The target was a VRR-NUC domain-containing protein from Burkholderia.

Target sequence: MKKLSTLEHEIEDRLVLGLARAGHLCLKFISPGFPGVPDRIVLTADGRVFFIECKAPNMPLRRTQPAVLGLLRKMGHRVEVIDTFAQVEQILAEVCA

Starting antibody Fv: VH: EVQLVQSGAEVKKPGASVKVSCKASGYTSRIPYPHWVRQAPGQGLEWMGRINIKNGKTNYAQKFQGRVTMTRDTSISTAYMELSRLRSDDTAVYYCARAMMLYWGQGTLVTVSS VL: QSVLTQPPSVSEAPRQRVTISCSGSSSNSNGDNVHWYQQLPGKAPKLLIYYEDFRPAGVSDRFSGSKSGTSASLAISGLQSEDEADYYCAATDLIRKTTVFGGGTKLTVL

Predicted complex (target, then binder):
Amino acid sequence: MKKLSTLEHEIEDRLVLGLARAGHLCLKFISPGFPGVPDRIVLTADGRVFFIECKAPNMPLRRTQPAVLGLLRKMGHRVEVIDTFAQVEQILAEVCA
Amino acid sequence: EVQLVQSGAEVKKPGASVKVSCKASGYTSRIPYPHWVRQAPGQGLEWMGRINIKNGKTNYAQKFQGRVTMTRDTSISTAYMELSRLRSDDTAVYYCARAMMLYWGQGTLVTVSS
Amino acid sequence: QSVLTQPPSVSEAPRQRVTISCSGSSSNSNGDNVHWYQQLPGKAPKLLIYYEDFRPAGVSDRFSGSKSGTSASLAISGLQSEDEADYYCAATDLIRKTTVFGGGTKLTVL
Repeated sequence: MKKLSTLEHEIEDRLVLGLARAGHLCLKFISPGFPGVPDRIVLTADGRVFFIECKAPNMPLRRTQPAVLGLLRKMGHRVEVIDTFAQVEQILAEVCA
Repeated sequence: EVQLVQSGAEVKKPGASVKVSCKASGYTSRIPYPHWVRQAPGQGLEWMGRINIKNGKTNYAQKFQGRVTMTRDTSISTAYMELSRLRSDDTAVYYCARAMMLYWGQGTLVTVSS
Repeated sequence: QSVLTQPPSVSEAPRQRVTISCSGSSSNSNGDNVHWYQQLPGKAPKLLIYYEDFRPAGVSDRFSGSKSGTSASLAISGLQSEDEADYYCAATDLIRKTTVFGGGTKLTVL
């Protein structure tokens, strides 16, 4: 069985590669001075924007992440927390051409 | 689970039009592109076009440009494909599909005969 | 107007491996957005492989996709009688937002 850190990396790599193949941008999202933002911002070719945090299966969010993800959702932004390849498949299905 | 249910079989005369419906159930609010694909008896799959549910914009295969119209009614989760000026070689099973064509309807047989 | 070329038929013995090729002859056939579908007699098509080599949940790992230069391939290992079907590749032009299917390949398991 693979280590959890390796599996998280593979899930994120599949997401990034699949979104790129579908013609979208899946960018690393960084906010210096504001910790807890999601790992990824997705910009689709048809103008949708949403956020994704990739985790190893059953791994908890970091200390500040639950509050920041909650704030983003309360503001009306779509935020997904994913830890399986099936969830990657669902996201790719939602944004395919 | 997402399901796509299409309208029933149709028999049409040459020169008529047909409008096939495809109703989605389950979670589909984030899946924007119904596609239409047909298959004549004993033949391969032929992509006809797609529609963006959110804004109604369409992309058609060149072969069908001018004869096909794809529309949607988001209030009832239904996509439509209308093909006009039918001829006998339009006899086929017409499929709707979504999400990289992961989800397929059951198909609608349209028979065009005199 | 793109054309995807597949062999019309392939055959192979049970428990063996077969490959089905898909090659393009136009601008939207570069292989990067190739999907593969299985169609059993009388059934709607079923997605086997998307975006060259991703396998949907529930599809056996006997099915795999690959890219070689400008062509794509579907491989089926451990052939079984229920694999007898028509197989189609499809490619999407991301600029024109159109899709084309290959002509299909009939697989016979002898």

All structures and binding changes described here were predicted by computation, not measured.

The first variant combined heavy-chain R50P with light-chain Y50N, Y51R and P56V (each chain is numbered sequentially). Light-chain Y51 had rested against target R21 and A22, with a backbone hydrogen bond to R21, and Y50 lay against target E89. Heavy-chain R50 and light-chain P56 only grazed target A97 and E89, respectively. The set was expected to hurt binding severely, and no reliable complex emerged. An arginine beside target R21 may have been repelled, but no single substitution could be blamed.

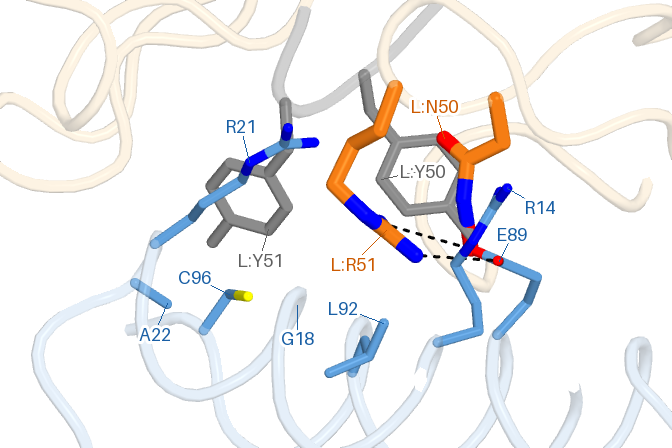
Light-chain Y51R and Y50N near target R21, A22 and E89, with old side chains in gray, new ones in orange and target residues in blue. Throughout, dashed lines are the polar contacts of just the one model drawn; the text counts only contacts that most of the models share.

Next, heavy-chain R30K was joined by light-chain P56F, A57V and T92H. R30 had formed salt bridges with target E80 and E94, close to the like-charged R78. A57 made a backbone hydrogen bond to target E89, while P56 and T92 scarcely met the target. The model expected these changes to hurt greatly and could not place the antibody with confidence. Lysine keeps arginine's charge but not its broad hydrogen-bonding group; the bulkier light-chain residues could equally have been responsible.

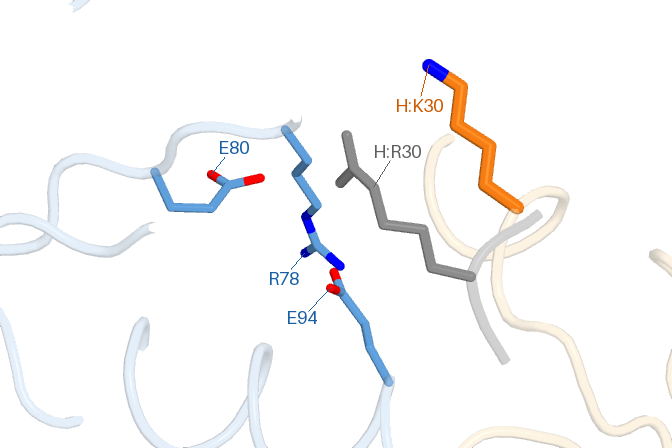
Heavy-chain R30K with target R78, E80 and E94.

Heavy-chain P32Y and A99R were then tested with light-chain F54Y and P56K. F54 had covered target R14, L17, G18 and L92, A99 sat against target A93, and both prolines made only glancing contact. This too was expected to hurt badly. No dependable pose was found, though crowding was plausible because every substitution enlarged a side chain.

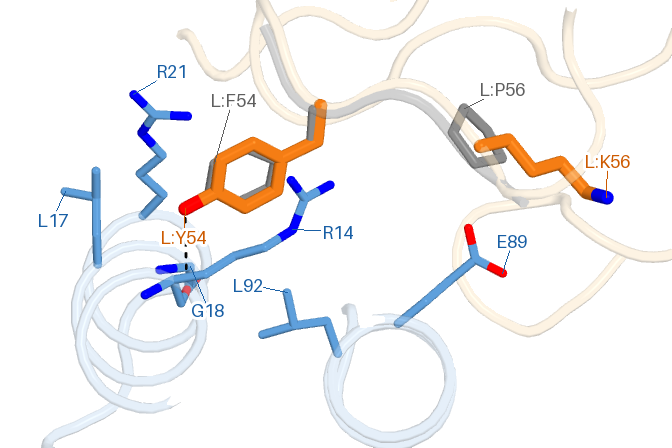
Light-chain F54Y and P56K near target R14, L17, G18, E89 and L92.

Light-chain E52Q, on its own, altered a glutamate that formed a salt bridge with target R21. It was expected to help, and the variant became the baseline. The glutamine hardly touched R21, but light-chain N33 gained a hydrogen bond to that residue's backbone. Since light-chain D53 also paired with R21, a second acid may have been unnecessary, and removing it perhaps let the neighboring loops settle more favorably.

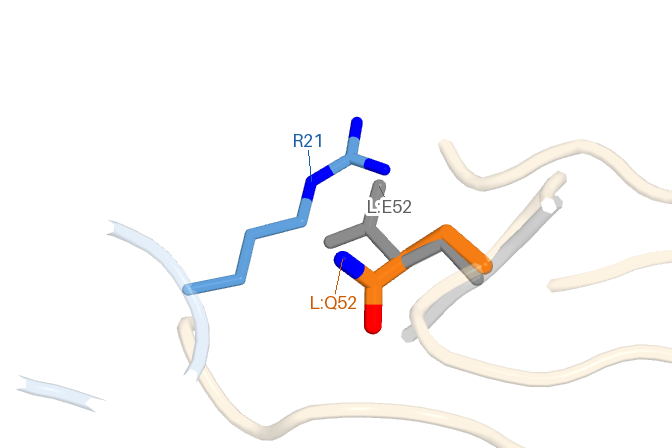
Light-chain E52Q beside target R21.

The following variant carried heavy-chain Y27L and light-chain Y51L and F54E. Y27 had leaned on target Q90, Y51 on G18, R21 and A22, and F54 on the patch around L17 and L92. Replacing these rings was expected to hurt considerably and left no credible binding mode. Lost aromatic surface and a charge placed against leucines were both possible causes.

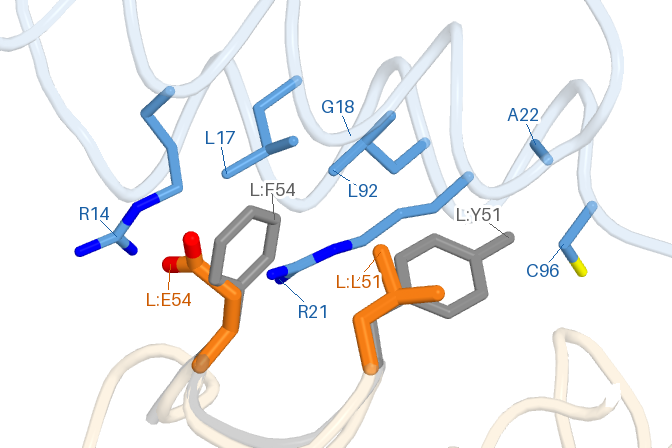
Light-chain Y51L and F54E, laid onto the earlier design's pose, near target L17, G18, R21, A22 and L92.

Light-chain Y51V changed only the tyrosine lying across target G18, R21 and A22. Even alone, it was expected to hurt severely, with no trustworthy pose remaining. Short, branched valine probably could not cover the helix surface as the ring had. Losing this tyrosine might therefore also have been enough to undo the earlier variants containing Y51R and Y51L.

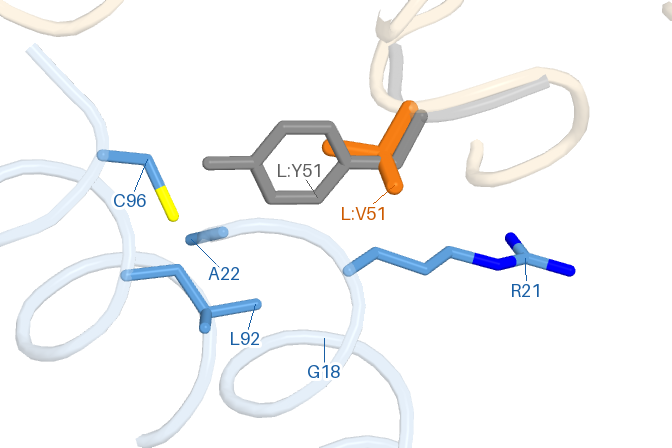
Light-chain Y51V near target G18, R21 and A22.

In heavy-chain CDR3, M100F replaced a methionine nestled against target L92, A93 and C96. The model expected it to help, so it entered the baseline. Phenylalanine touched the same residues, suggesting that a broad, rigid ring fitted this nonpolar patch better than a flexible chain.

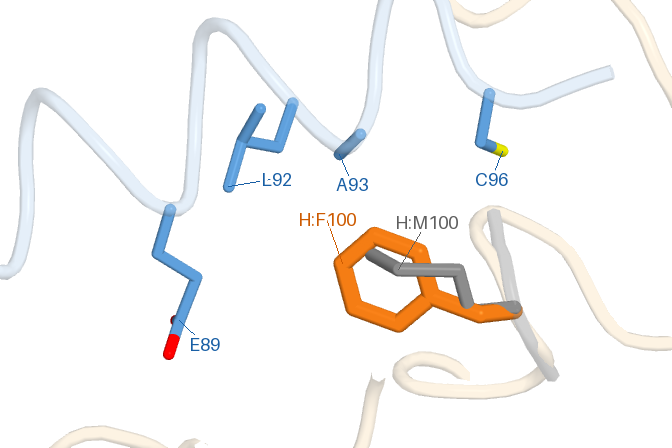
Heavy-chain M100F with target L92, A93 and C96.

Heavy-chain Y33I, K54N and A99G came next, together with light-chain P56A. Y33 had contacted target C96 and A97, K54 lay near the like-charged target R48, A99 met target A93, and P56 brushed target E89. The combination was expected to help and was carried forward whole. I33, G99 and A56 touched the target only lightly, and N54 had no stable contact. Light-chain A57 gained packing against target A86, while heavy-chain F100 lost it with C96, light-chain Y51 with G18 and light-chain F54 with L92. Relief of charge repulsion or crowding may have outweighed those losses, but the contributions could not be separated.

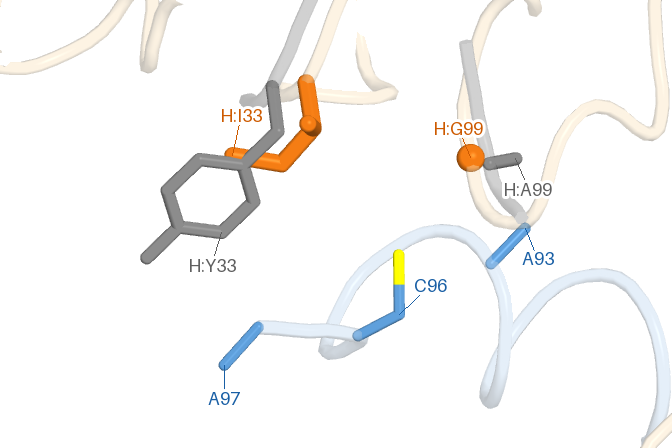
Heavy-chain Y33I and A99G near target A93, C96 and A97.

Another variant grouped heavy-chain P34N with light-chain G31K and R55L. Of the old residues, only R55 held a steady contact, a backbone hydrogen bond to target R14. Together the substitutions were expected to help, giving a new baseline. L55 kept that bond, while N34 and K31 made no lasting contact. Light-chain F54 regained target L92, and heavy-chain Y27 lost packing against target E94. These shifts did not clearly explain the gain.

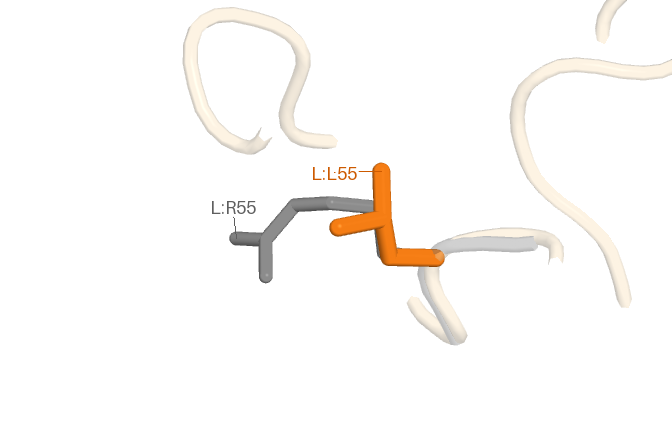
Light-chain R55L, with no target residue close enough to be drawn.

Heavy-chain Y27F was then combined with light-chain N33I and Y50N. Y27 had touched target Q90 and hydrogen-bonded to E94, N33 bonded to the backbone of target R21, and Y50 lay against target E89. The variant was expected to hurt substantially. F27 lost steady contact, I33 touched R21 without the hydrogen bond, and N50 barely reached E89. Heavy-chain R30 also lost its salt bridge to target E94. New contacts elsewhere, including heavy-chain F100 with target C96, apparently did not compensate.

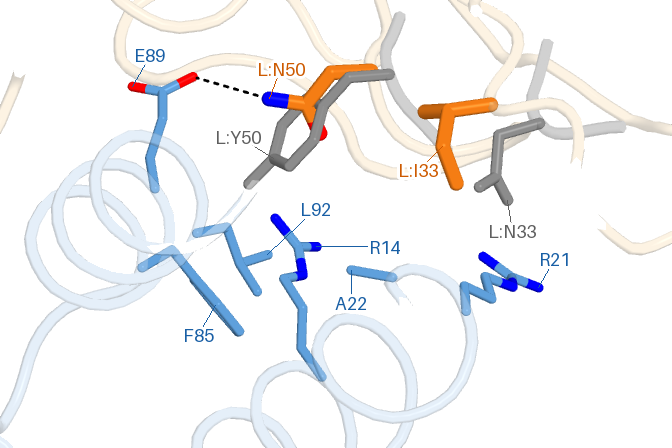
Light-chain Y50N and N33I near target R21, A22 and E89.

Tested alone, heavy-chain Y27F removed the hydroxyl from the ring that met target Q90 and E94. It was expected to make little difference, and the baseline stood. The phenylalanine stayed against Q90 without bonding to E94. That bond thus seemed dispensable, pointing to the light-chain substitutions, singly or in combination, as the likelier trouble in the preceding variant.

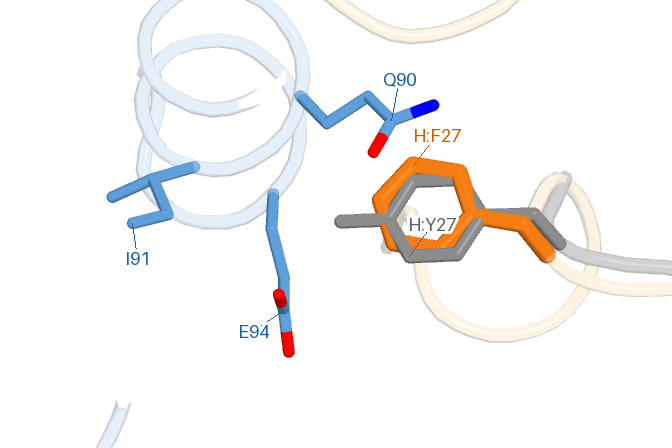
Heavy-chain Y27F with target Q90 and E94.

Light-chain L55I exchanged the leucine whose backbone bonded to target R14. Predicted binding was essentially unchanged, so leucine stayed. Isoleucine preserved the bond, as arginine and leucine had, although light-chain F54 lost contact with target R21. The position appeared to contribute mainly through its backbone.

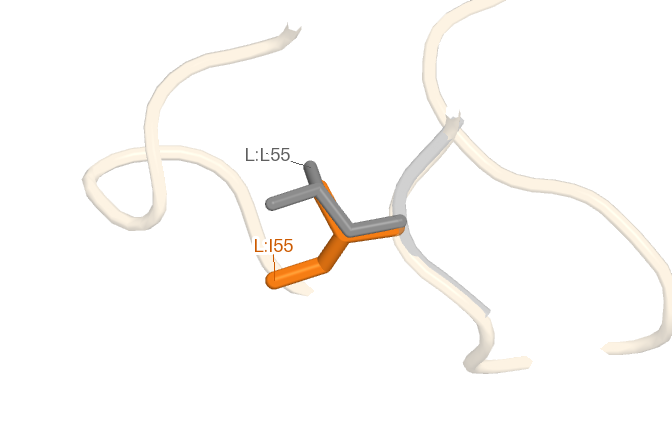
Light-chain L55I, with no target residue near enough to be shown.

Heavy-chain F100V shrank the side chain resting on target L92 and A93. This was expected to hurt and was not kept. Valine made no steady contact, despite gains between heavy-chain Y27 and target E94 and between heavy-chain I33 and target A97. Methionine and phenylalanine had both reached the patch, so being nonpolar was probably insufficient without length.

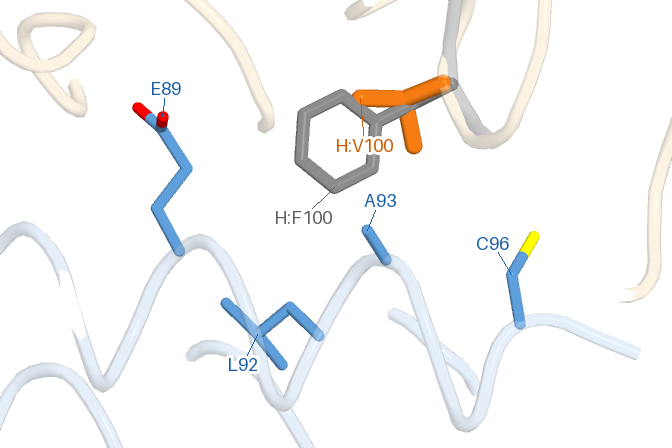
Heavy-chain F100V near target L92 and A93.

Heavy-chain Y27W and P32D were paired with light-chain Y51N and F54I. Y27 and P32 had both met target E94, while Y51 and F54 together covered the helix from target R14 to A22, along with L92. The model expected the group to hurt sharply and produced no convincing complex. Losing Y51 may have sufficed, and an aspartate near target E94 could have added repulsion.

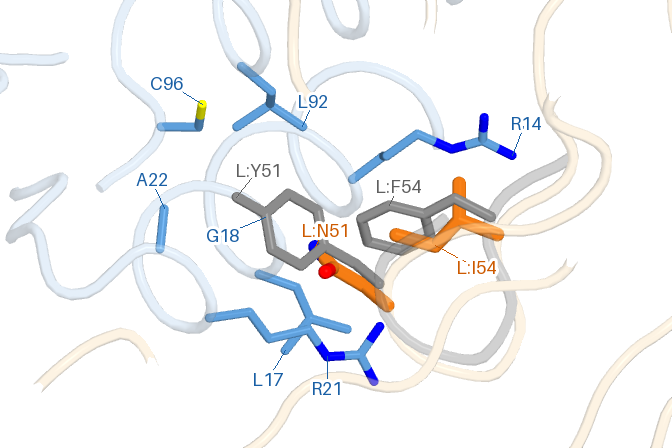
Light-chain Y51N and F54I, laid onto the earlier design's pose, near target R14, L17, R21, A22 and L92.

Heavy-chain R50V removed an arginine that hydrogen-bonded to the backbone of target A97. It was expected neither to help nor to hurt appreciably, and was not adopted. Valine had no stable contact, implying that this bond at the end of the target chain contributed little.

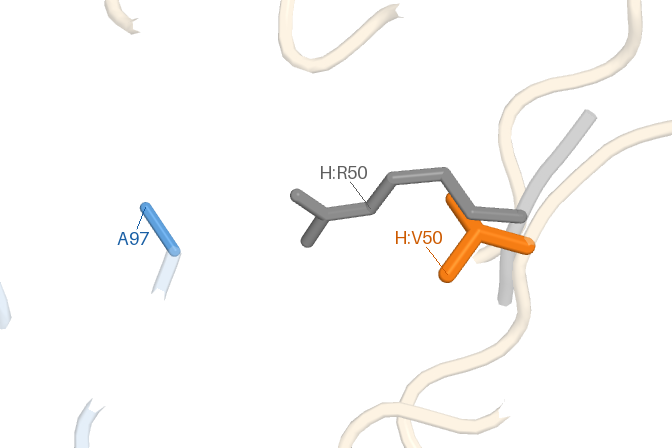
Heavy-chain R50V near target A97.

Heavy-chain L102I reshaped a side chain lying against target E89. The prediction was about level with the baseline, which was retained. Isoleucine kept the contact, and heavy-chain Y27 regained packing against target E94. Either branched side chain seemed to suit the site.

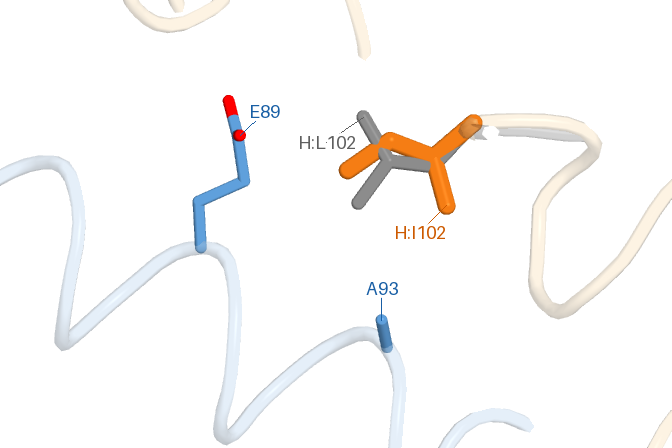
Heavy-chain L102I with target E89 and A93.

The best design therefore carried heavy-chain Y33I, P34N, K54N, A99G and M100F, and light-chain G31K, E52Q, R55L and P56A. Its interface was modelled with confidence, and it was expected to bind far better than the starting antibody.

Final sequences: VH: EVQLVQSGAEVKKPGASVKVSCKASGYTSRIPINHWVRQAPGQGLEWMGRININNGKTNYAQKFQGRVTMTRDTSISTAYMELSRLRSDDTAVYYCARGFMLYWGQGTLVTVSS VL: QSVLTQPPSVSEAPRQRVTISCSGSSSNSNKDNVHWYQQLPGKAPKLLIYYQDFLAAGVSDRFSGSKSGTSASLAISGLQSEDEADYYCAATDLIRKTTVFGGGTKLTVL

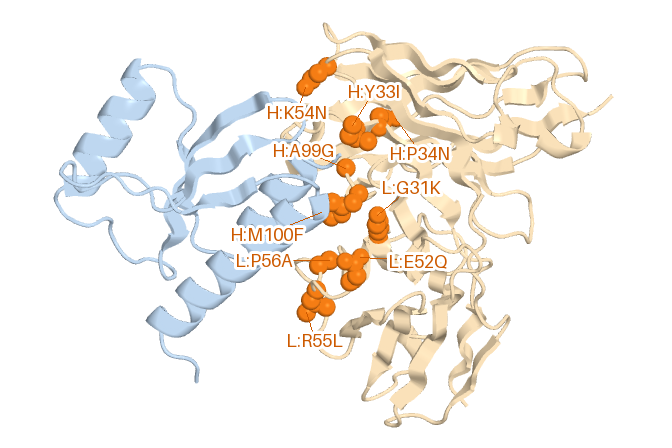
The whole final complex, with the target in pale blue, the antibody in pale orange and side chains that differ from the start as orange spheres.

Overall, the predictions favored large, ring-shaped side chains against two target helices. The clearest cases were tyrosine at light-chain 51, over target R21, A22 and L92, and phenylalanine at heavy-chain 100, over target L92 and A93; valine was a poor replacement at both. Light-chain F54 and Y50 also seemed worth keeping, although they were never changed alone.

Around those rings, the favored design met target R21 with light-chain D53 and N33, with neutral glutamine preferred to a second acid at light-chain 52. Heavy-chain R30 paired with target E94, and the backbones of light-chain 55 and 57 bonded to target R14 and E89. Heavy-chain 27, 50 and 102 and light-chain 55 tolerated the single substitutions tested. The predictions argued chiefly against shrinking the central rings and, less certainly, against adding bulk at heavy-chain 99 or light-chain 56 or placing like charges face to face.